The target was a putative mitochondrial ribosomal protein S6-2 from Eimeriorina.

Target sequence: MVFYETFVLFSKRVQRADIRQLLKQQEALITKHHGSMLAVRDLGWRKTAFRVIKPRQGIFWFGRLFYFSFGANPAAITEMSQSLQSTNGVLRHATVRMKKRHNLMTYNHYIHARD

Starting nanobody, numbered sequentially along the chain: QVQLVESGGGLVQAGGSLRLSCAASGRTSSLKTMGWFRQAPGKEREFVAAIILRDGQIYYADSVKGRFTISRDNAKNTVYLQMNSLKPEDTAVYYCAAAGYLVLTRDTDILYLYWGQGTQVTVSS

Co-folded model of the target and the binder:
């Protein structure tokens, strides 16, 4: 089992129900691959440096940023990424492998998760 | 699948007390976070209290601190909300909510995946 963090940036047009549905789908994929979701955080509205490479669009991008950490079989990452990439309203997403020290931490670590 | 059923709502005079219960059934061993939200007519749903089931860590909205107490009975898979010193502004439908993970932003209702049907609390002046 490997531990990961996923960040998902949602467009302003995404409904609350769509965000919940995506979280349910990601949890289901994690469970399918014998893992579990550990912690979830709403990081709120963010000004992001994601550049849209189209001449008519600005260099700044706003969205609602969500975070979740999980453990799963590495095979889950491909399926989870494909699901995020195919979901309308997901502007960007990234999954990173958690560092070894974070994998040993207790629930109290998640209270101080980065902003 | 997890089902949540609230009970204990009703009509009470200002200054009175009520105790709400939320019984969880189904795959309850997967639950990590449980909490209470409320919604008054014409208002947005509001966070009330949450508890982390593993270690008992508790969080309250500022509007209810000192008056409301959340507690749990793990043997019964039940979470309680003791509401004391009730005010008319506490009148709302109270919802139990839960997640199979730690909800780090406890007041963000979209992070809770399981919801009860709600129980009405009415506080008369």
């Amino acid at each position: 089992m490997v531990f990961y963090e996923t960040f998902v940036l949602f467009s302003k047009r995404v409904q609350r129900a769509d965000i919940r549905q995506l979280l349910k789908q990601q949890e289901a994929l994690i469970t399918k691959h014998h893992g579990s979701m550990l912690a979830v955080r709403d990081l709120g509205w963010r000004k992001t440096a994601f550049r849209v490479i189209k001449p008519r669009q600005g260099i700044f991008w706003f969205g609602r940023l969500f975070y979740f950490s999980f453990g799963a079989n590495p095979a889950a990452i491909t399926e989870m990424s494909q699901s995020l990439q195919s979901t309308n309203g997901v502007l960007r997403h990234a999954t990173v492998r958690m560092k070894k020290r974070h994998n040993l931490m207790t629930y109290n670590h998640y209270i101080h998760a980065r902003d | 699948q997890v089902q949540l059923v609230e009970s204990g709502g009703g009509l009470v005079q200002a200054g009175g007390s009520l105790r709400l219960s939320c019984a969880a059934s189904g795959r309850t061993s997967s639950l990590k976070t449980m909490g209470w939200f409320r919604q008054a007519p014409g208002k947005e749903r509001e966070f009330v209290a949450a508890i982390i089931l593993r270690d008992g860590q508790i969080y309250y909205a500022d509007s209810v601190k000192g008056r409301f107490t959340i507690s749990r009975d793990n043997a019964k898979n039940t979470v309680y909300l003791q509401m004391n010193s009730l005010k008319p502004e506490d009148t709302a439908v109270y919802y139990c909510a839960a997640a199979g993970y730690l909800v780090l932003t406890r007041d963000t209702d979209i992070l809770y995946l399981y919801w009860g049907q709600g129980t009405q609390v009415t506080v008369s002046s």

All structures and effects described here were computed, not measured by experiment.

The first variant carried Leu102Lys, Asp109Tyr and Tyr112Leu in the binder's CDR3. Leu102 had paired its backbone with target Leu38 and Val40 and packed against Ala39 and Tyr107. Asp109 had formed a salt bridge with target Arg16, and Tyr112 had grazed Arg20. Predicted affinity was severely compromised, and no reliable pose emerged. Putting a charge at a greasy strand contact while removing a salt bridge may have been too much.

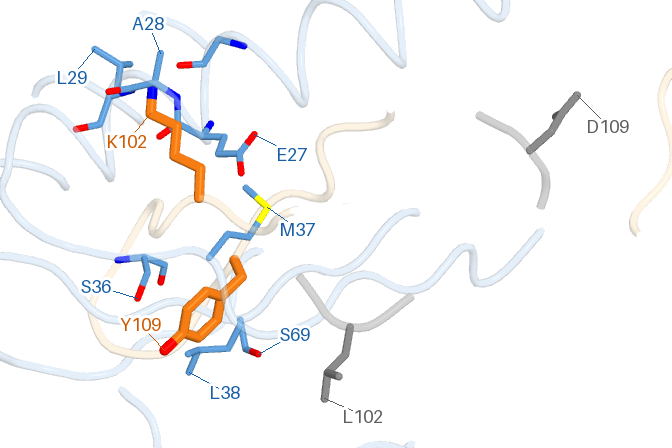
Leu102Lys and Asp109Tyr overlaid on the starting pose, with old side chains gray, new ones orange and target residues, including Glu27, Met37 and Leu38, blue. Each close-up shows one of several predicted models, with close polar atoms joined by dashes; the discussion ignores those that don't recur across predictions.

Next came Gly100Ile, Thr105His and Thr108Ser, also in CDR3. Gly100 had brushed target Glu27 and Met37, and both threonines had rested on target Asp42, with Thr105 hydrogen-bonding to its backbone. The complex was predicted to bind less tightly than the starting design. His105 kept that bond and Ser108 added one to Asp42. However, Ile100 now lay against target Glu27, a poor partner for a hydrocarbon, and binder Ile110 lost touch with target Arg20, which may have outweighed the gains.

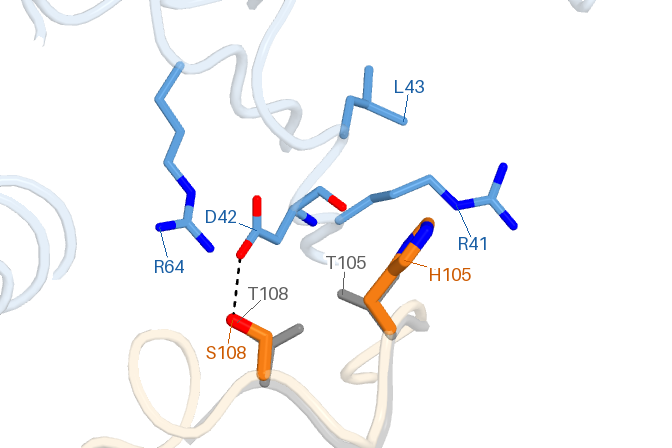
Thr105His and Thr108Ser with target Arg41, Asp42 and Arg64.

Lys32Arg in CDR1 was tried with Tyr112Phe and Leu113Ile in CDR3. Lys32 and Tyr112 had only skimmed target Tyr107 and Arg20, respectively, while Leu113 had leaned on target Lys24 and bonded to Arg20 through its backbone. Predicted affinity fell relative to the start. Arg32 found no stable partner, and Phe112 took over the backbone bond. Binder Leu102 and Leu104 lost their packing on target Tyr107 and Tyr110, a possible cause, although Asp109 gained a salt bridge to target Arg20.

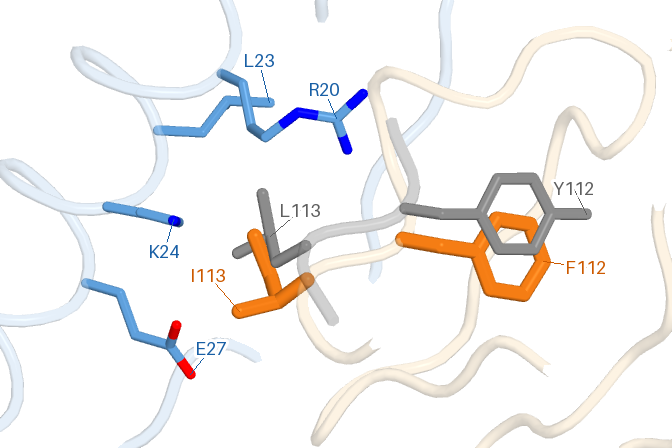
Leu113Ile and Tyr112Phe with target Arg20, Leu23 and Lys24.

Another variant combined Asp55Arg, at a CDR2 position just touching target Tyr107, with Tyr112Glu and Leu113Asp, where the old residues faced target Arg20 and Lys24. The target was predicted to be engaged far worse than by the starting design, and the binder could not be placed with confidence. Acids might seem to suit that basic helix, but the original ring and leucine may have been supporting the loop's shape.

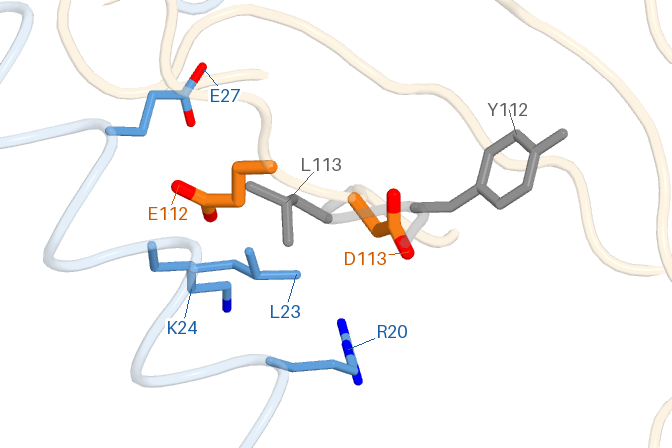
Leu113Asp and Tyr112Glu overlaid on the starting pose near target Arg20 and Lys24.

Gly100Ile and Asp109Tyr were then joined by Ile110Lys. Besides altering the glycine near target Glu27 and the salt bridge to Arg16, this replaced an isoleucine nestled among target Arg16, Ile19, Arg20 and Phe66. For predicted binding, the set was highly detrimental, leaving no trustworthy pose. A likely reason was that it removed a negative charge and added a positive one beside the target's arginines.

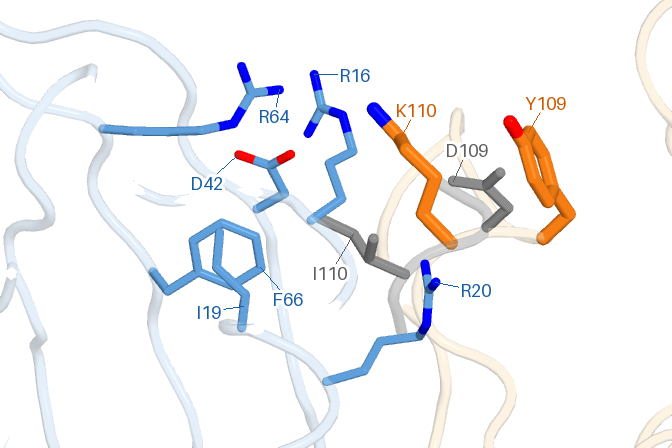
Ile110Lys and Asp109Tyr with target Arg16, Ile19, Arg20 and Phe66.

Ile52Tyr and Asp55Ser in CDR2 were tested with Gly100Asn. Ile52 had made no lasting contact, Asp55 had grazed target Tyr107, and Gly100 had sat loosely by target Glu27 and Met37. This form was predicted to grip the target more tightly, and all three mutations were carried forward in the current lead. Asn100 packed against target Glu27 and hydrogen-bonded to it, as an amide readily does with a carboxylate. Tyr52 and Ser55 made no steady contact, so Asn100 was the most visible explanation, though it was never tested alone.

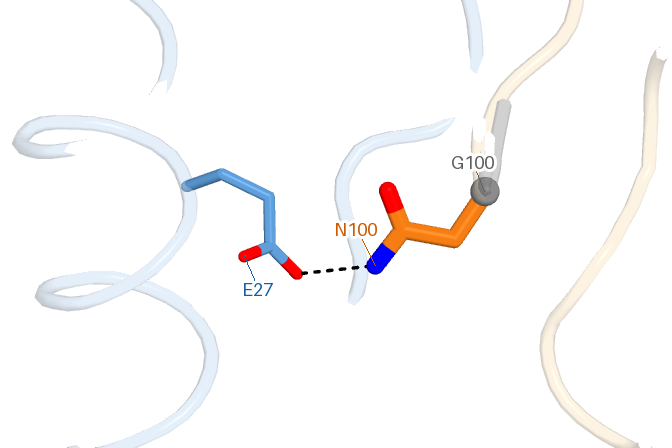
Gly100Asn with target Glu27.

Onto that lead went Gln57Arg, Thr105Asn and Thr108Asn. Gln57, in CDR2, had no stable partner in this design, and both threonines lay on target Asp42. Predicted affinity was essentially unaltered, so the lead was retained. Asn105 preserved the bond to the Asp42 backbone, Asn108 added a hydrogen bond to the same residue, and Arg57 merely brushed target His112. Binder Tyr101 lost its packing on target Leu38, perhaps offsetting the gain.

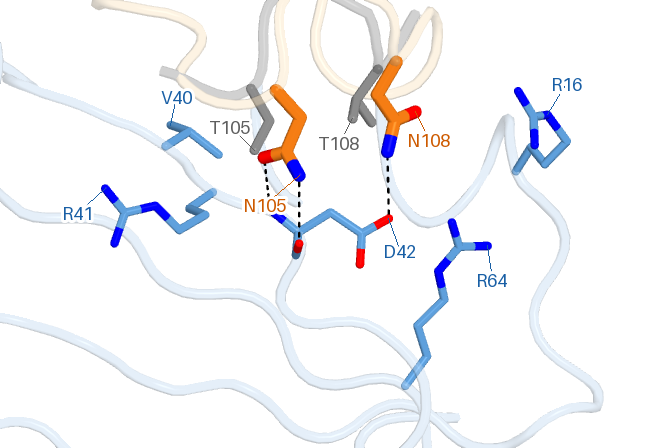
Thr105Asn and Thr108Asn with target Arg41, Asp42 and Arg64.

Tyr101Asp, Leu102Val and Leu111Gln all fell in CDR3. Tyr101 had covered target Met37, Leu38 and Val40, Leu102 had paired with that strand, and Leu111 had packed on target Val40, Arg41 and Phe66. The complex was expected to bind far less tightly than the current lead, and no dependable pose was found. Aspartate and glutamine probably made poor covers for such a hydrophobic surface.

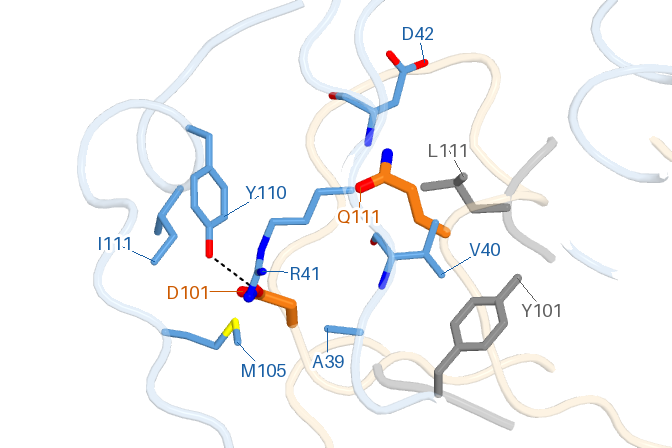
Leu111Gln and Tyr101Asp with target Ala39, Val40, Arg41 and Asp42.

The following variant had Tyr59Trp, Tyr101Arg and Leu111Asp. Tyr59, in CDR2, had no persistent contact, whereas Tyr101 and Leu111 had both pressed on target Val40 and nearby residues. Predicted affinity dropped steeply against the current lead, again without a credible pose. Reversing the charge at 101 offered no rescue in this combination, which suggested that the patch preferred nonpolar partners.

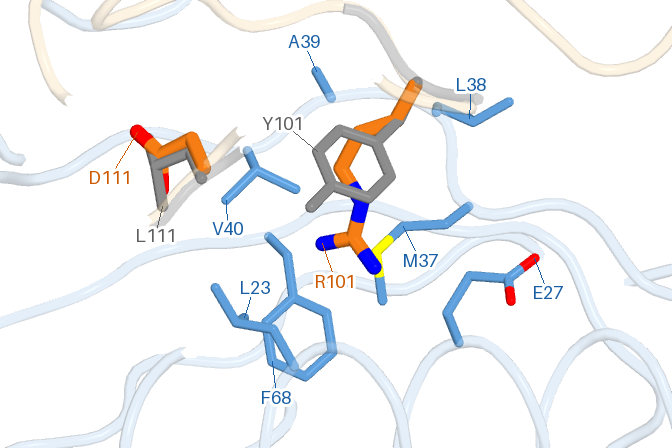
Tyr101Arg and Leu111Asp overlaid on the lead's pose near target Met37, Leu38 and Val40.

Val103Thr, Leu104Phe and Thr108Tyr came next. Val103 had skimmed target Val40 and Thr108 had rested on Asp42. Leu104 had packed across target Ala39, Val40 and Arg41, pairing its backbone with Val40. The target was predicted to be engaged much worse than by the current lead. Thr103 and Tyr108 kept similar contacts, and Phe104 kept the backbone pairing but no longer packed on Val40. Binder Tyr101 and Leu111 also lost some packing, so the added bulk may have kept the loop from seating closely.

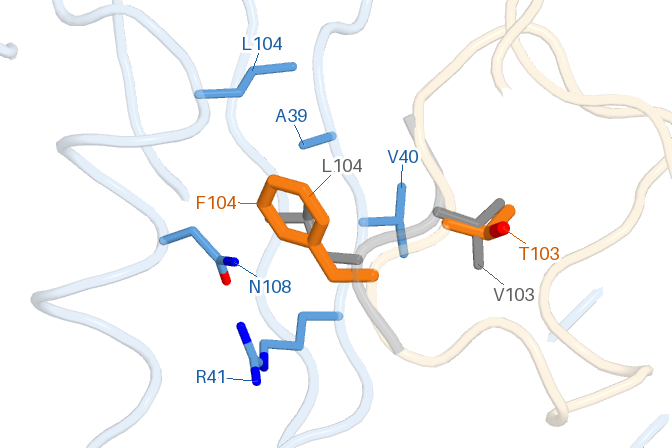
Leu104Phe and Val103Thr with target Ala39, Val40 and Arg41.

Tyr101Leu, Leu102Met and Ile110Val exchanged hydrophobic side chains for others. Tyr101 and Leu102 had lain along the target strand from Met37 to Val40, and Ile110 against target Arg16, Ile19 and Arg20. As far as predicted binding went, the trio was strongly detrimental. Met102 and Val110 preserved the old contacts, with Val110 also touching target Phe66, while Leu101 failed to reach Leu38. The tyrosine's broad ring may have been missed, but the contacts hardly explained so large a loss.

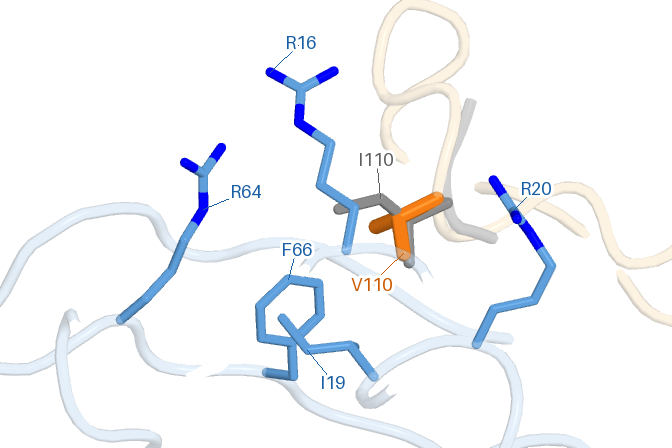
Ile110Val with target Arg16, Ile19, Arg20 and Phe66.

Thr105Asn and Thr108Asn, replacing the threonines on target Asp42, were then combined with Val103Ala, where valine had only grazed target Val40. This form was predicted to grip more tightly and became the current lead, with all three mutations kept. Both asparagines hydrogen-bonded to Asp42, and Ala103 still made only slight contact. Binder Lys32 gained a bond to the backbone of target Met37, and Asp109 and Tyr112 gained backbone bonds to target Arg20. The same asparagines had been neutral alongside Gln57Arg, so either the smaller alanine helped the loop settle or Arg57 had masked their benefit.

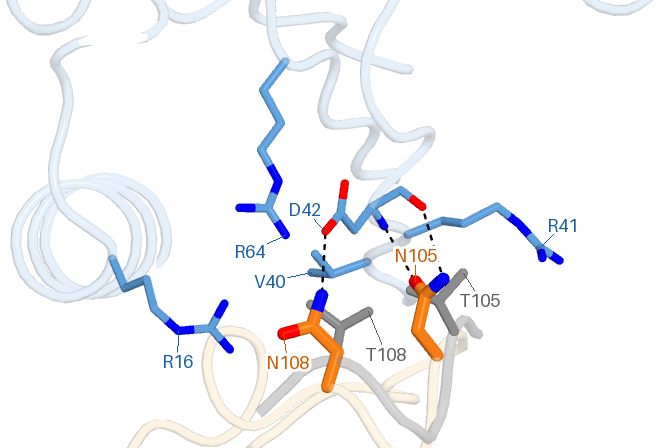
Thr105Asn and Thr108Asn with target Val40, Arg41 and Asp42.

Leu102Asn, Leu104Lys and Leu111Phe replaced the leucines lying on target Ala39, Val40 and, for Leu111, Phe66. Predicted affinity was badly compromised relative to the new lead. The backbone pairing survived, Lys104 formed a salt bridge with target Asp115, and Phe111 spread onto Arg41 and Asp42. Yet Asn102 no longer packed on Ala39, and binder Tyr101 slipped off target Leu38. An outlying salt bridge apparently could not pay for poorer hydrophobic fit.

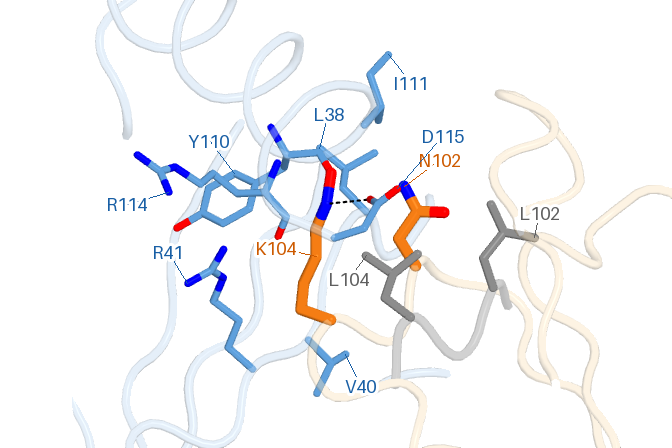
Leu104Lys and Leu102Asn with target Leu38, Val40, Arg41 and Asp115.

Asn108Ser, Asp109Arg and Ile110Phe altered a continuous stretch of CDR3. Asn108 had bonded to target Asp42, Asp109 had formed salt bridges with Arg16 and Arg20, and Ile110 had packed on Arg16, Ile19 and Phe66. The modelled complex bound far less tightly than the current lead. The binder adopted a different pose, with Arg109 on target Phe50 and Phe110 around Phe7, Leu9 and Ala94. Repulsion between Arg109 and the target's arginines plausibly disfavored the original site.

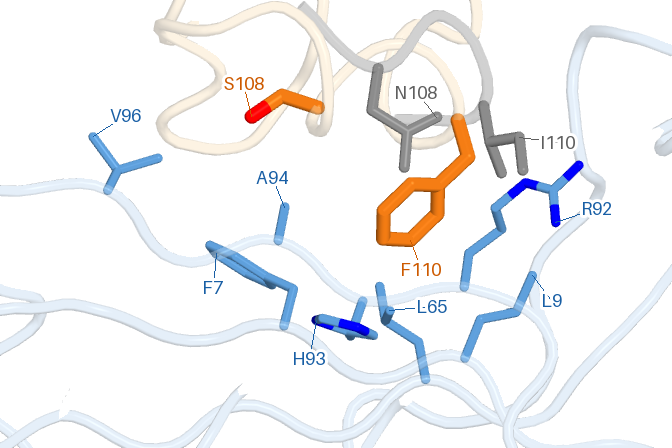
Ile110Phe and Asn108Ser with target Phe7, Leu9, Arg92 and Ala94, the lead overlaid on the variant's pose.

Lys32Phe, Asn100Lys and Tyr101Arg were tried together. In the current lead, Lys32 hydrogen-bonded to target Ser36 and the Met37 backbone, Asn100 rested on Glu27, and Tyr101 covered Met37, Leu38 and Val40. Computed affinity fell sharply. Phe32, unable to donate side-chain hydrogen bonds, lost contact, and Lys100 touched Glu27 without forming a salt bridge. Arg101 reached the same residues as tyrosine had, but probably suited their nonpolar character less well.

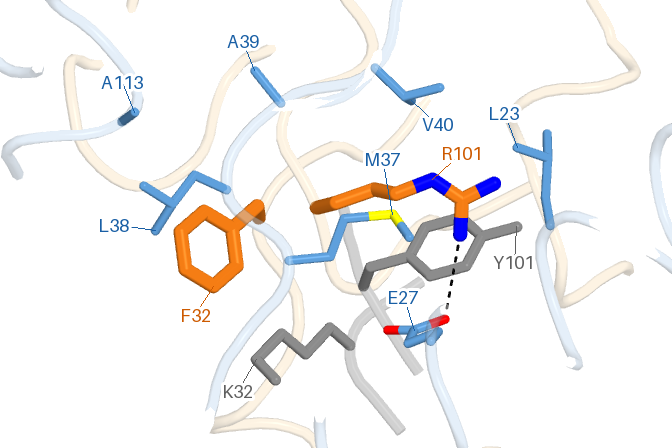
Tyr101Arg and Lys32Phe with target Met37, Leu38 and Val40.

Arg27Pro, Tyr101Ile and Tyr114Gln followed. Binder Arg27, in CDR1, had brushed target Thr31, Tyr114 had brushed target Glu27, and Tyr101 had its usual place on the strand. The target was predicted to be engaged far worse than by the current lead, with no convincing pose. Isoleucine may have been unable to stand in for a flat ring, although the proline or the loss of Tyr114 could also have disturbed the loops.

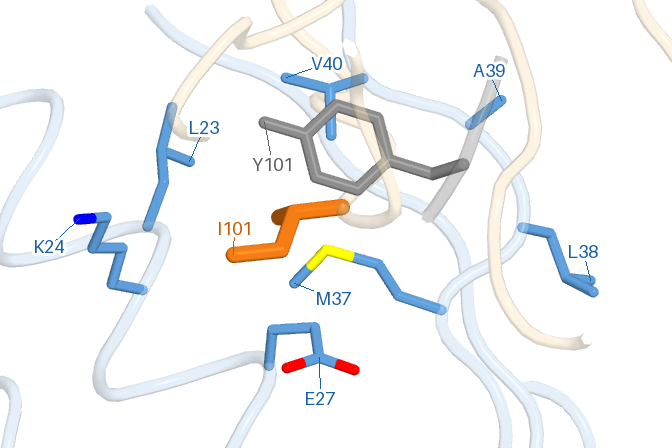
Tyr101Ile overlaid on the lead's pose near target Met37, Leu38 and Val40.

A further variant carried Arg27Tyr, Tyr101Gln and Ile110Tyr. It changed the light contact with target Thr31, the ring over Met37, Leu38 and Val40, and the isoleucine by Ile19 and Phe66. The combination was predicted to be very detrimental to binding, and the pose was unresolved. Glutamine likely gave up hydrophobic coverage, while tyrosine may have been too large for the niche at 110.

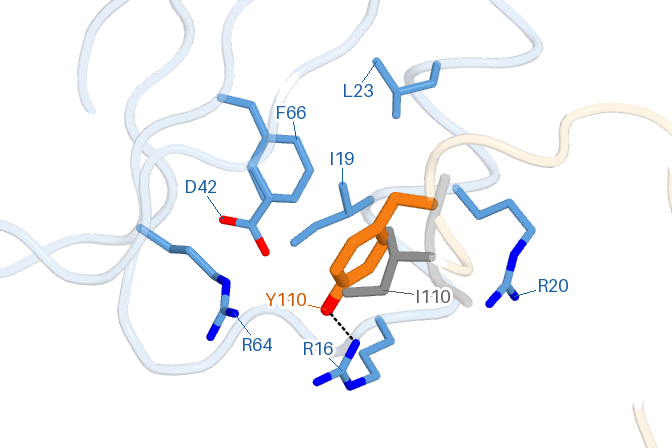
Ile110Tyr with target Arg16, Ile19, Arg20 and Phe66.

Tyr101Asn, Leu104Arg and Leu113His replaced the residues packing on target Met37, Leu38 and Val40, on Ala39 through Arg41, and on Lys24, respectively. This form was expected to grip far less tightly than the current lead. The pose shifted, Asn101 missed Leu38, and His113 only grazed target Glu27. Arg104 hydrogen-bonded to target His109 but stopped packing on Ala39 and Val40 and sat close to Arg41, where like charges probably repelled.

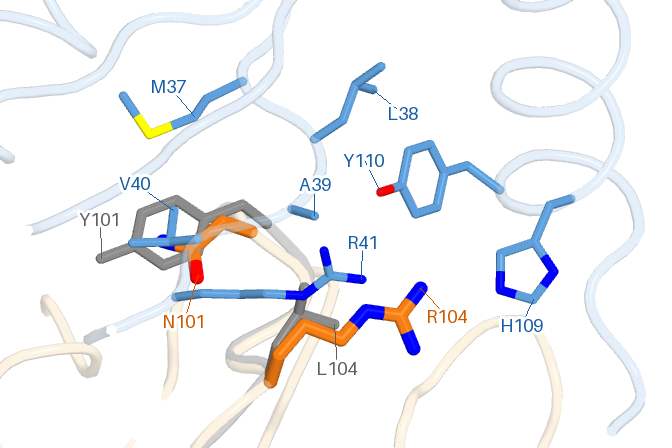
Leu104Arg and Tyr101Asn with target Leu38, Val40, Arg41 and His109, the lead overlaid on the variant's pose.

Lys32Arg was also tested with Arg106Pro and Leu113Ser. Lys32 had bonded to target Ser36 and Met37, Arg106 in CDR3 had no regular partner, and Leu113 had packed on target Lys24 and bonded to it through its backbone. Predicted affinity was about unaltered, and the lead stayed. Neither Arg32 nor Pro106 made steady contact, and Ser113 only skimmed target Lys24 and Glu27. The lost contacts were apparently dispensable, or were offset as binder Tyr101 regained its packing on Glu27.

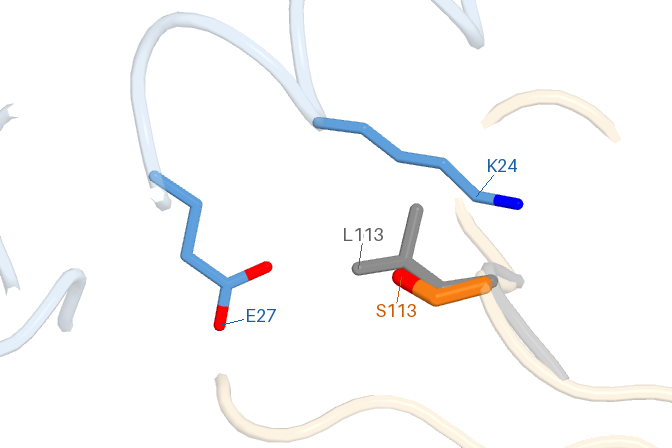
Leu113Ser with target Lys24 and Glu27, the lead overlaid on the variant's pose.

The best design overall therefore carried Ile52Tyr, Asp55Ser, Gly100Asn, Val103Ala, Thr105Asn and Thr108Asn. It had a confidently modelled interface and was predicted to bind far better than the start.

Final sequence: QVQLVESGGGLVQAGGSLRLSCAASGRTSSLKTMGWFRQAPGKEREFVAAIYLRSGQIYYADSVKGRFTISRDNAKNTVYLQMNSLKPEDTAVYYCAAANYLALNRDNDILYLYWGQGTQVTVSS

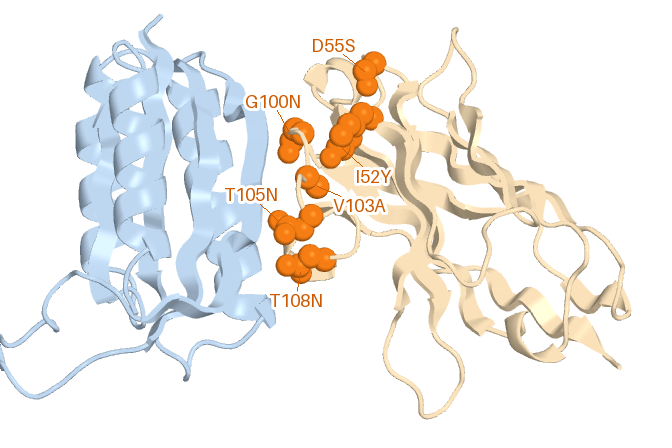
The whole final complex, with the target pale blue, the binder pale orange and side chains that differ from the start as orange spheres.

The predictions favored a CDR3 that paired its backbone with target Leu38 and Val40 through binder positions 102 and 104 and covered the surrounding surface with well-fitting hydrophobic side chains. That meant tyrosine at 101, leucines at 102, 104 and 111, and isoleucine at 110 against target Ile19 and Phe66. Every variant that changed any of these fared far worse, although mutations always came in groups, so individual blame remained an inference.

Around that core, the predictions favored an acid at binder position 109 facing target Arg16 and Arg20, and modest, neutral polar side chains near the target's acids: asparagine at 100 by Glu27, and at 105 and 108 by Asp42. Alanine suited 103, while 32, 106 and 113 showed some tolerance. The things to avoid were charged or polar replacements in the hydrophobic core, larger rings at 104 or 110, and new positive charge beside target Arg16, Arg20 or Arg41.